Substitutions in an antibody Fv directed at a lipoyl-binding domain-containing protein

The target is a lipoyl-binding domain-containing protein from Alphaproteobacteria.

Target sequence: MSDLKDITLPDLGEGVTEATLVEWLVETGAAFKAGDTLVEIMTDKVSMEVDAAEDGTLVETLVANDTEVAAGTILGQYRPAGA

Starting Fv, with VH and VL each numbered sequentially: VH: QVQLTESGPGLVAPSQSLSITCTVSGFTLSLNRMHWVRQPPGKGLEWLVVISYRGDTYYNSALKSRLSISKDNSKSQVFLKMNSLQTDDTAMYYCARSSQMDYWGQGTTLTVSS VL: DIELTQSPATLSVTPGDSVSLSCRASQSILIFLHWYQQKSHESPRLLIKYASQSASGIPSRFSGSGSGTDFTLSINSVETEDFGMYFCQQYVLGRLTFGGGTKLEIK

Predicted complex (target, then binder):
Amino acid sequence: MSDLKDITLPDLGEGVTEATLVEWLVETGAAFKAGDTLVEIMTDKVSMEVDAAEDGTLVETLVANDTEVAAGTILGQYRPAGA
Amino acid sequence: QVQLTESGPGLVAPSQSLSITCTVSGFTLSLNRMHWVRQPPGKGLEWLVVISYRGDTYYNSALKSRLSISKDNSKSQVFLKMNSLQTDDTAMYYCARSSQMDYWGQGTTLTVSS
Amino acid sequence: DIELTQSPATLSVTPGDSVSLSCRASQSILIFLHWYQQKSHESPRLLIKYASQSASGIPSRFSGSGSGTDFTLSINSVETEDFGMYFCQQYVLGRLTFGGGTKLEIK
């Protein structure tokens, strides 16, 4: 059953509805700790880090590098530590 | 537990060089940007430099000619070097992780005095 | 460079008052503004990230709002441990800047 959690692009404010997923920093199957950067997102003005909410393991990337995404897009999935 | 600890020389004479180390634990250094920030006594915060996850560096332009940053991911250490110290470089020096600076070290004091 | 202007420079209040601190950016930084508290003789502590998201362990009386150029940190019912300095910060175009700070002090 699903012990997986979604990695979702947050709302970027000011009517910004889309951004570019620049790069996944963690490979599928790799472990990470709370606060680690999982993926870098870019808008026309800023880069932002999508960081890990908790310790876990990256299970799947659903969006490739250099892909335009909208707010709320599920970027990938992870398994929390201890799940 | 996330921990950042700065260590440095404390007191340095003018015109000499500073070397400060930030030792980190509880997170993956190669997956985090690391910053150096200083605060002169009684004053605000001044950003100095960042090193990105892949080693790219960006410097405060006013200080760029005197600064360098490097890191050793395997030792979980970030290094700041600053040349040609002057008395107005006297400050508390902090390392901090990520662009949000969600964790800061306790800082190390540098006094530049003859 | 993007300048962050904080106002007021000093805010004198009585415990129990509710207050708002302002940070204005010289150009739009979307939601990429963070707020920090620094008590005397301590390192800065992250309060609010991305304009409105509470950092881990931060009391609910702290909240942030705004986007673009105008940002506000609100403290509902100030407590005695809240007195100190408050800074805003942005990181755009590879350059990080802090505002000059607001001192929250007892009246």
């Amino acid at each position: 059953m699903s012990d997986l959690k979604d990695i979702t692009l947050p709302d970027l404010g000011e009517g910004v509805t889309e951004a570019t997923l620049v790069e996944w920093l963690v490979e599928t199957g790799a472990a990470f700790k709370a606060g680690d950067t999982l993926v870098e997102i870019m808008t026309d003005k800023v880069s932002m880090e999508v960081d890990a909410a908790e310790d876990g393991t990256l299970v799947e990337t659903l969006v490739a590098n250099d892909t335009e995404v909208a707010a709320g897009t599920i970027l990938g999935q992870y398994r929390p530590a201890g799940a | 537990q996330v921990q950042l600890t700065e260590s440095g020389p404390g007191l340095v004479a003018p015109s000499q060089s500073l070397s400060i180390t930030c030792t980190v634990s509880g997170f993956t250094l190669s997956l985090n940007r690391m910053h150096w920030v200083r605060q002169p006594p009684g004053k605000g915060l001044e950003w100095l430099v960042v090193i990105s996850y892949r080693g790219d560096t960006y410097y405060n332009s006013a200080l760029k000619s005197r600064l360098s940053i490097s890191k050793d991911n395997s030792k979980s250490q970030v290094f700041l070097k600053m040349n040609s110290l002057q008395t107005d470089d006297t400050a508390m020096y902090y390392c901090a992780r990520s662009s949000q600076m969600d964790y800061w070290g306790q800082g190390t004091t540098l006094t530049v005095s003859s | 460079d993007i300048e962050l202007t904080q106002s007021p420079a000093t805010l004198s209040v009585t415990p129990g008052d509710s207050v708002s601190l302002s940070c204005r950016a010289s150009q739009s930084i979307l939601i990429f503004l963070h707020w920090y508290q620094q008590k005397s003789h301590e390192s800065p502590r992250l309060l609010i990230k991305y304009a409105s998201q509470s950092a881990s362990g931060i009391p609910s009386r702290f909240s942030g709002s705004g986007s673009g150029t105008d940002f506000t940190l609100s403290i509902n019912s100030v407590e005695t441990e809240d007195f100190g300095m408050y800074f805003c910060q942005q990181y755009v175009l590879g350059r990080l800047t802090f505002g000059g700070g607001t001192k929250l002090e007892i009246k």

None of these binders has been made or assayed; all structures and binding effects are predictions.

Mutant 1. VH Leu31Phe replaces a CDR-H1 leucine that rests against target Leu25, Val26 and Asp36 and hydrogen-bonds through its backbone to Thr37. The complex is predicted to be far looser than with the starting design, which is kept. No reliable binding mode emerges, possibly because the ring fits poorly where leucine sits.

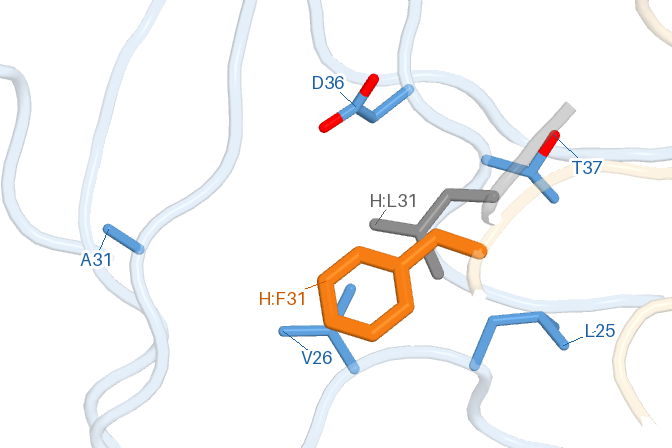
VH Leu31Phe near target Leu25, Val26, Asp36 and Thr37, with the old side chain gray, the new one orange and target residues blue. The close-ups each come from a single predicted structure, whose polar contacts are dashed; the text goes by what most predictions agree on, which may be fewer bonds.

Mutant 2. VH Arg54Phe changes a CDR-H2 arginine that lies against target Glu23 and forms a salt bridge with it. Under this substitution, predicted binding is worse, and the starting design stays. The Fv cannot be placed with confidence; loss of the charge pairing is a likely cause.

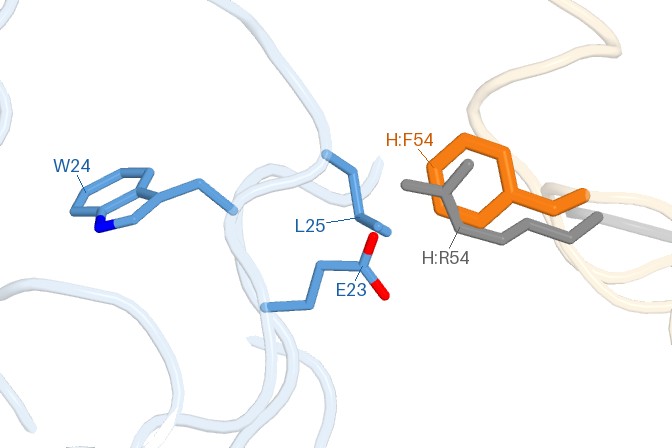
VH Arg54Phe near target Glu23, Trp24 and Leu25.

Mutant 3. VH Gln100Lys alters a CDR-H3 glutamine that only grazes target Glu49 and Asp51. Predicted binding improves, and this becomes the best design so far. Lys100 forms salt bridges with both acids, which probably outweighs the loss of VH Arg33's packing against Glu49.

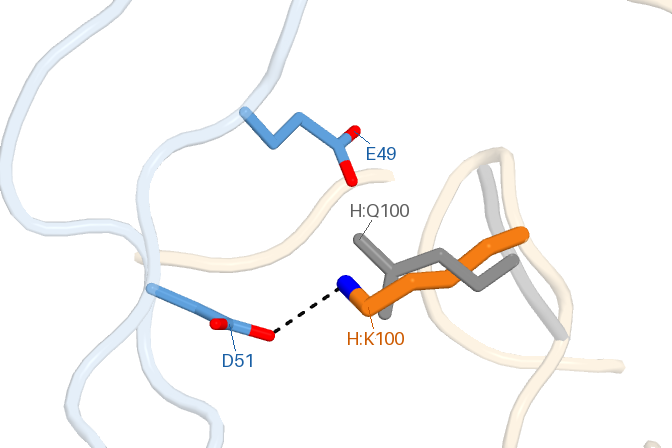
VH Gln100Lys with target Glu49 and Asp51.

Mutant 4. VH Leu31Ser + VH Asn32Tyr + VL Tyr50Asp changes the leucine on the target's Leu25 patch, an asparagine hydrogen-bonded to target Asp36, and a CDR-L2 tyrosine that contacts target Met48 and the Glu49 backbone. The variant looks like a far worse binder in the prediction than the best design so far and is dropped. Its placement is uncertain, and the three effects cannot be separated.

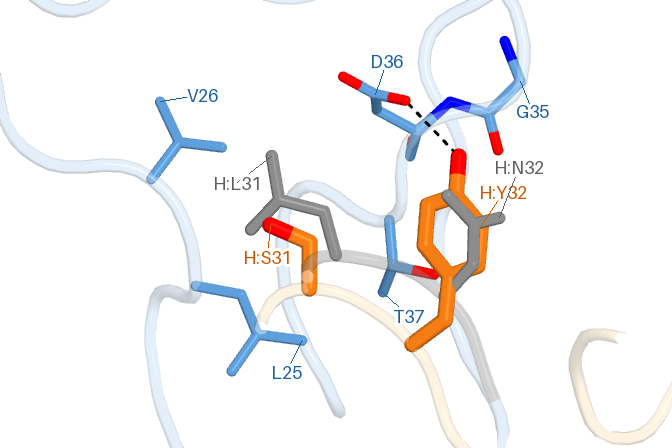
VH Leu31Ser + VH Asn32Tyr near target Leu25, Val26, Asp36 and Thr37.

Mutant 5. VH Thr28Leu replaces a CDR-H1 threonine whose side chain and backbone both hydrogen-bond to target Asp36. The complex is expected to be much looser than with the best design so far, so threonine stays. No dependable pose is found, suggesting that the hydroxyl helps anchor this loop.

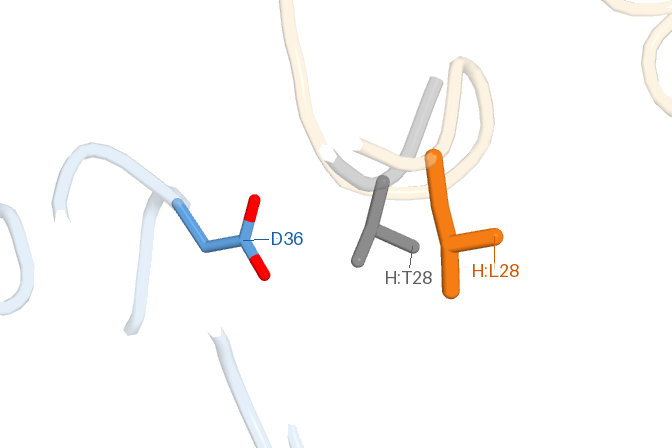
VH Thr28Leu beside target Asp36.

Mutant 6. VH Arg97Leu changes an arginine at the base of CDR-H3 that lies against target Gly35. Modelled binding is far worse, and the substitution is discarded. The binding mode is unresolved. Leucine may be too short and nonpolar for the exposed backbone of this target loop.

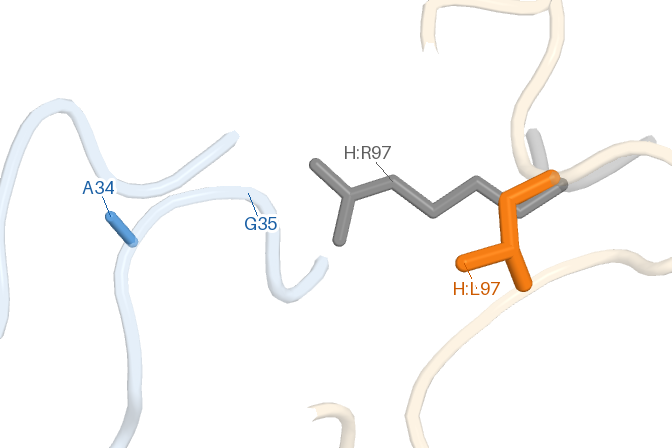
VH Arg97Leu near target Ala34 and Gly35.

Mutant 7. VH Tyr53Trp + VL Ile31Phe + VL Val92Tyr enlarges three residues. Tyr53 contacts target Leu25 and Thr37 and hydrogen-bonds to Glu49, Ile31 contacts target Leu12, and Val92 brushes target Lys45. Predicted binding falls sharply, and none is retained. The model settles on no clear arrangement; crowding is plausible but cannot be assigned to one site.

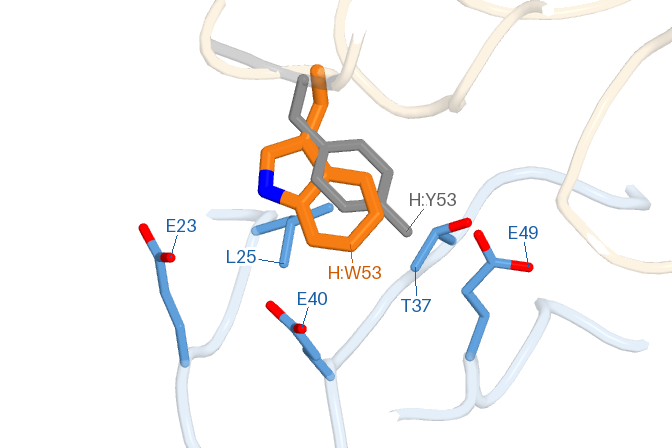
VH Tyr53Trp near target Leu25, Thr37, Glu40 and Glu49.

Mutant 8. VH Arg33Lys shortens a CDR-H1 residue that forms salt bridges with target Glu40 and Glu49. The variant is predicted to bind about as well as the best design so far, which keeps its arginine. Lys33 pairs with Glu40 alone, while VL Leu93 gains contact with target Met42. That gain, or VH Lys100's existing bridge to Glu49, may cushion the loss.

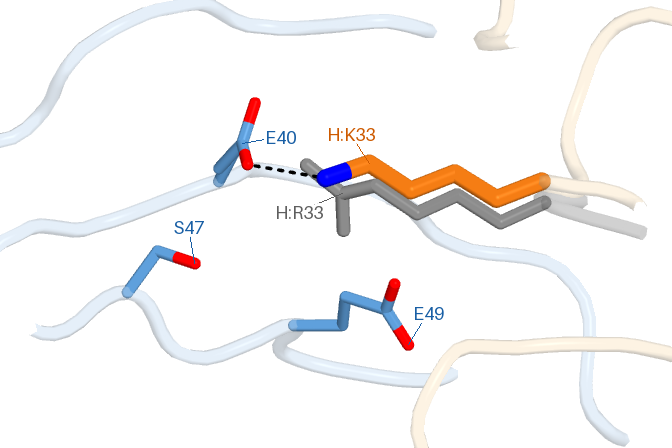
VH Arg33Lys with target Glu40, Ser47 and Glu49.

Mutant 9. VH Arg97Lys + VL Gln27Asp + VL Ile29Leu changes the arginine against target Gly35 and two CDR-L1 residues with no steady target contact. The complex is predicted to be tighter, and all three enter the best design so far. Lys97 hydrogen-bonds to the Gly35 backbone, Asp27 forms a salt bridge with target Lys45, and Leu29 skims target Val46. The new polar contacts may explain the gain, although no substitution is isolated.

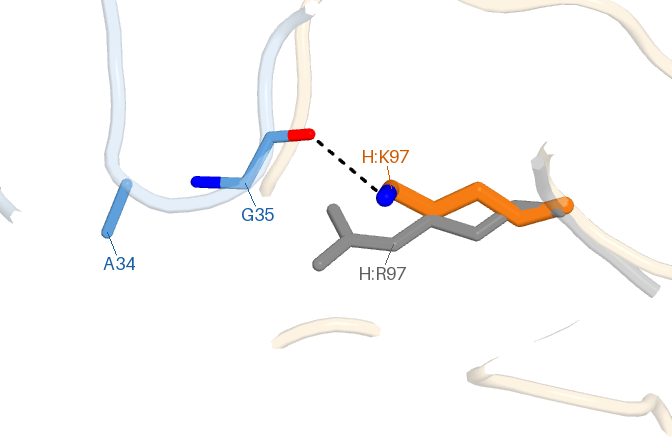
VH Arg97Lys near target Ala34 and Gly35.

Mutant 10. VH Ser98Tyr + VL Leu30Tyr + VL Tyr50His alters a serine in marginal contact with target Glu49, a leucine against target Val16 and the tyrosine against target Met48. Under this combination, computed binding is much worse, and it is set aside. With no trustworthy pose, the contacts do not reveal the cause.

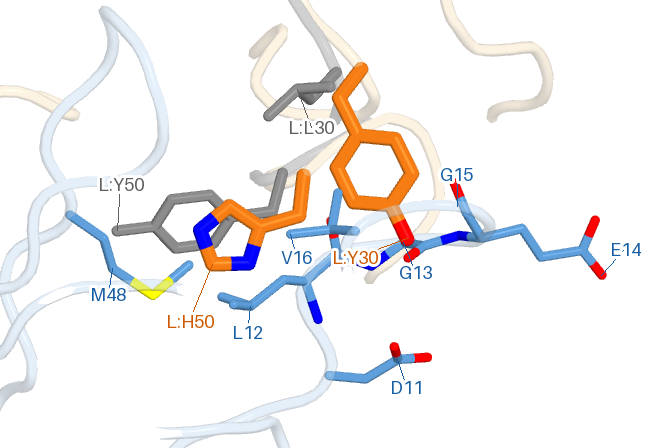
VL Leu30Tyr + VL Tyr50His, overlaid on the earlier design's pose, near target Leu12, Val16 and Met48.

Mutant 11. VL Phe32Asn replaces a CDR-L1 ring lying along target Val46, Ser47 and Met48. Predicted binding improves, giving a new best design so far. Asn32 keeps the Val46 contact and hydrogen-bonds to the Ser47 backbone, while VL Ile31 now reaches Met48 and VL Tyr50 regains its bond to the Glu49 backbone. An amide probably suits this strand because it can pair with backbone groups that a phenyl ring cannot.

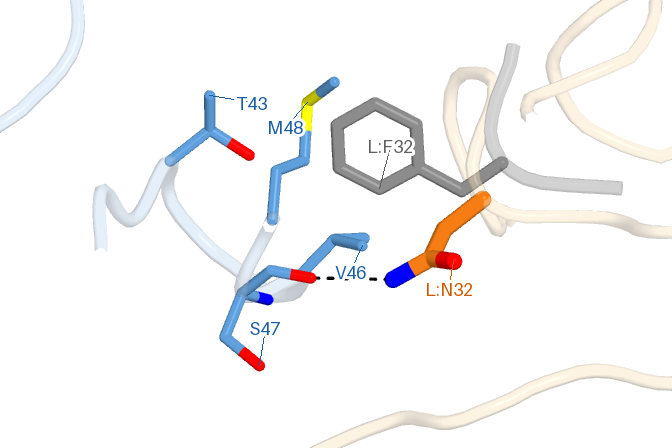
VL Phe32Asn with target Val46, Ser47 and Met48.

Mutant 12. VL Leu30Glu + VL Asn32Gln changes a leucine now touching target Val16, Thr43 and Val46, and lengthens the amide bonded to the target Ser47 backbone. The variant looks like a better binder in the prediction and becomes the best design so far. Glu30 gives up Val16, keeps Val46 and hydrogen-bonds to Thr43; Gln32 preserves the asparagine's contacts. The Thr43 bond may contribute, but the two substitutions are assessed only together.

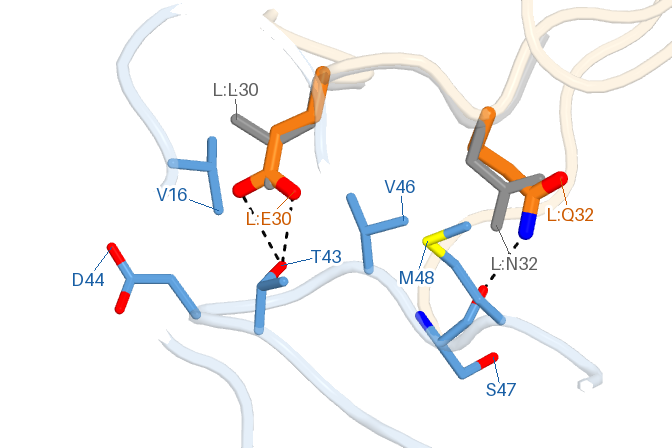
VL Leu30Glu + VL Asn32Gln near target Val16, Thr43, Val46 and Ser47.

Mutant 13. VH Phe27Tyr + VH Leu31Trp + VL Leu29Trp alters residues that respectively graze target Lys33 and Asp36, cover the target's Leu25 patch, and skim target Val46. The modelled complex is far looser than with the best design so far, and the set is rejected. No convincing placement results. Mutant 1 makes the large ring at VH 31 a suspect, without clearing the others.

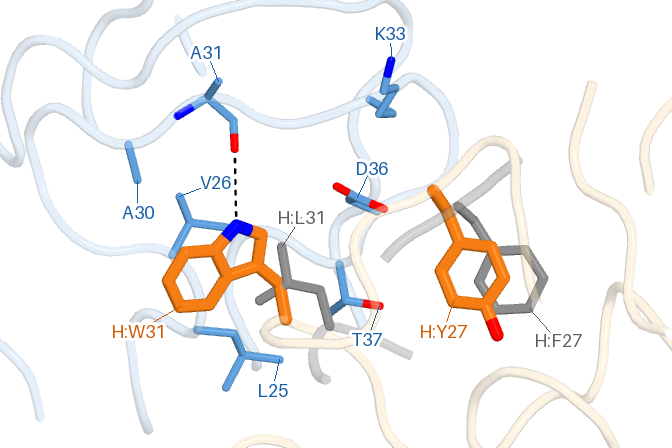
VH Leu31Trp + VH Phe27Tyr near target Leu25, Val26, Lys33, Asp36 and Thr37.

Mutant 14. VL Ser28Gly removes a CDR-L1 side chain at the fringe of target Lys45. Predicted binding is essentially unaffected, and serine is kept. Glycine makes the same faint contact, so the hydroxyl appears to add little.

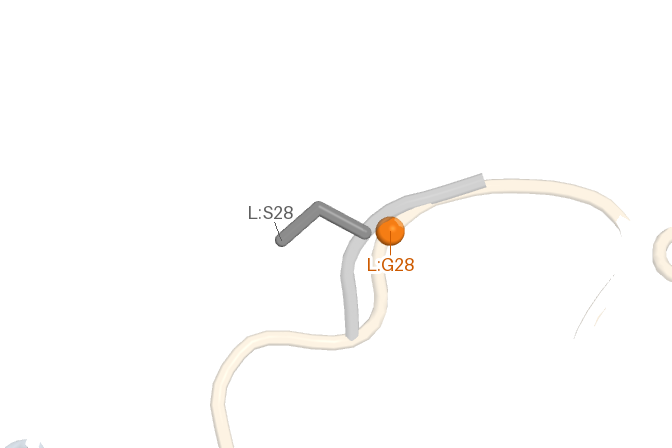
VL Ser28Gly, with no target residue close enough to be drawn.

Mutant 15. VH Ser99Lys replaces a CDR-H3 serine that hydrogen-bonds to target Glu49 through both side chain and backbone. Predicted binding is greatly reduced, and the substitution is not adopted. Lys99 keeps the backbone bond and lies against Glu49, but its side chain bonds to target Ser47 instead. VH Tyr53 gains a bond to Glu49, and VL Ile31 loses target Met48. The contacts do not fully explain so large a drop; the site may need a short side chain.

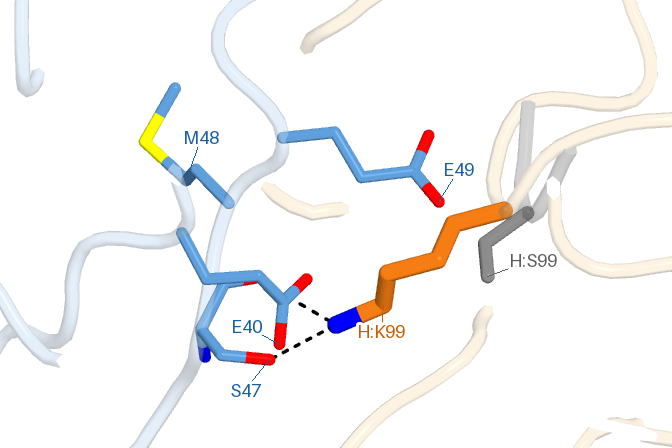
VH Ser99Lys with target Glu40, Ser47, Met48 and Glu49.

Mutant 16. VH Leu31Lys + VL Tyr50Thr changes the leucine against target Leu25 and Val26 and the tyrosine contacting target Met48 and the Glu49 backbone. The variant is predicted to be a much poorer binder than the best design so far and is dropped. Its binding mode is undetermined, and lost packing at either site could be responsible.

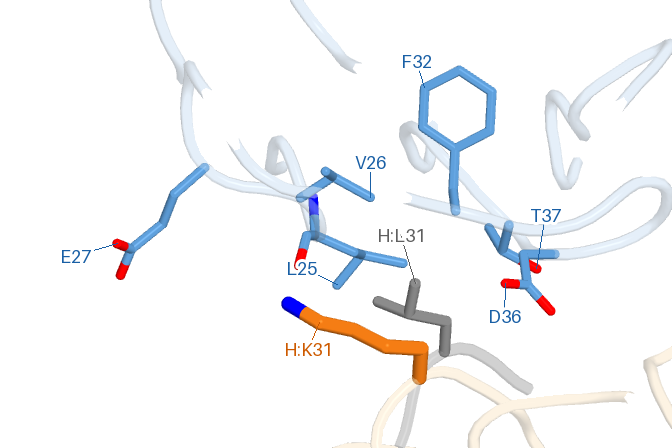
VH Leu31Lys, overlaid on the earlier design's pose, near target Leu25, Val26, Asp36 and Thr37.

Mutant 17. VH Thr28Asp replaces the threonine hydrogen-bonded to target Asp36. The complex is predicted to be far looser than with the best design so far, which stands. Asp28 loses both the side-chain and backbone bonds and scarcely meets Asp36. Like leucine, it lacks the hydroxyl, and its negative charge probably adds repulsion.

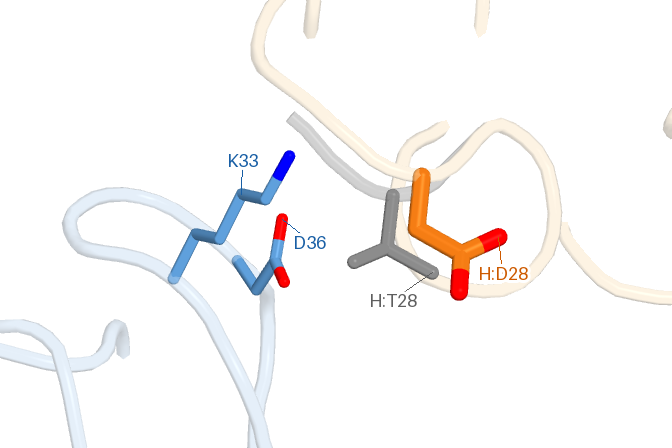
VH Thr28Asp near target Lys33 and Asp36.

Mutant 18. VH Thr28Arg + VL Ser28Phe changes the same partner of target Asp36 and the serine bordering target Lys45. Under this pair, expected binding is far worse, and neither is kept. No credible pose is obtained. Loss of the threonine fits mutants 5 and 17, though the phenylalanine may also contribute.

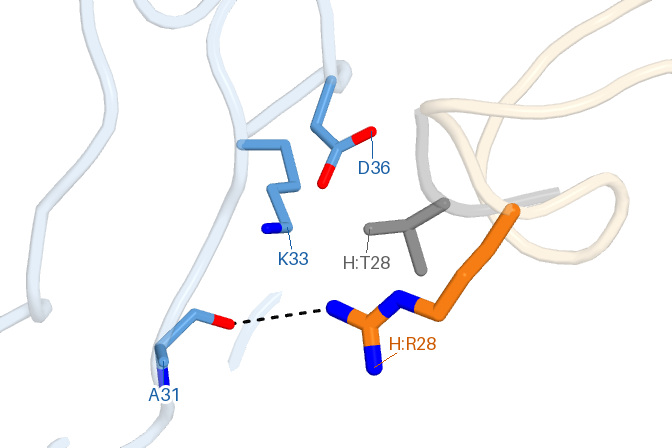
VH Thr28Arg near target Ala31, Lys33 and Asp36.

The best design overall is mutant 12, which differs from the start by VH Arg97Lys + VH Gln100Lys + VL Gln27Asp + VL Ile29Leu + VL Leu30Glu + VL Phe32Gln. It is predicted to bind far better than the starting Fv, with a confidently modelled interface.

Final sequence: VH: QVQLTESGPGLVAPSQSLSITCTVSGFTLSLNRMHWVRQPPGKGLEWLVVISYRGDTYYNSALKSRLSISKDNSKSQVFLKMNSLQTDDTAMYYCAKSSKMDYWGQGTTLTVSS VL: DIELTQSPATLSVTPGDSVSLSCRASDSLEIQLHWYQQKSHESPRLLIKYASQSASGIPSRFSGSGSGTDFTLSINSVETEDFGMYFCQQYVLGRLTFGGGTKLEIK

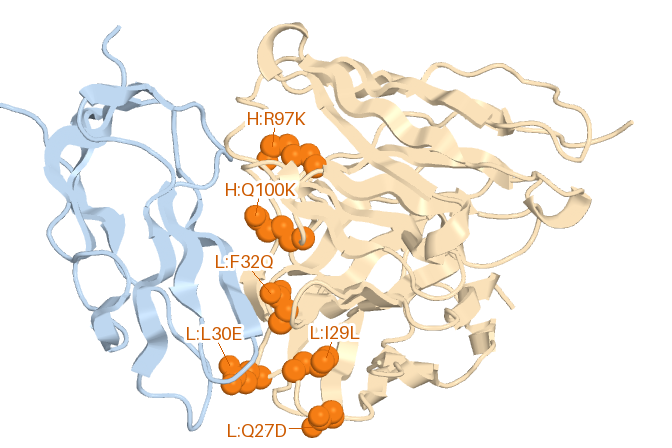
The whole final complex, with the target pale blue, the binder pale orange and side chains that differ from the start as orange spheres.

The predictions favor positive side chains facing the target's acids: Arg at VH 54 for Glu23, Arg or Lys at VH 33 for Glu40, and Lys at VH 100 for Glu49 and Asp51. Around target Leu25 to Thr37, they favor Thr at VH 28 and Leu at VH 31, supported by VH Asn32 and Tyr53, with a long basic residue at VH 97 beside Gly35. VH 99 does best as a small serine bonded to target Glu49.

Along target Thr43 to Glu49, the favored VL combines polar contacts with modest packing: Asp27 for Lys45, Glu30 for Thr43, and an amide at 32 for the Ser47 backbone. VL Ile31, Tyr50 and Val92 cover target Leu12, Met48 and Val46. Of these VL positions, only 32 is varied alone, so the others are less certain.

The predictions argue against losing the VH 28 hydroxyl, removing the charge at VH 54 or 97, and adding bulk at VH 31 or 99. Every mutant that introduces a new aromatic side chain is predicted to bind worse, although most carry several substitutions. Charge pairing is favored where the side chain also fits, and an acidic neighbor alone does not justify a lysine.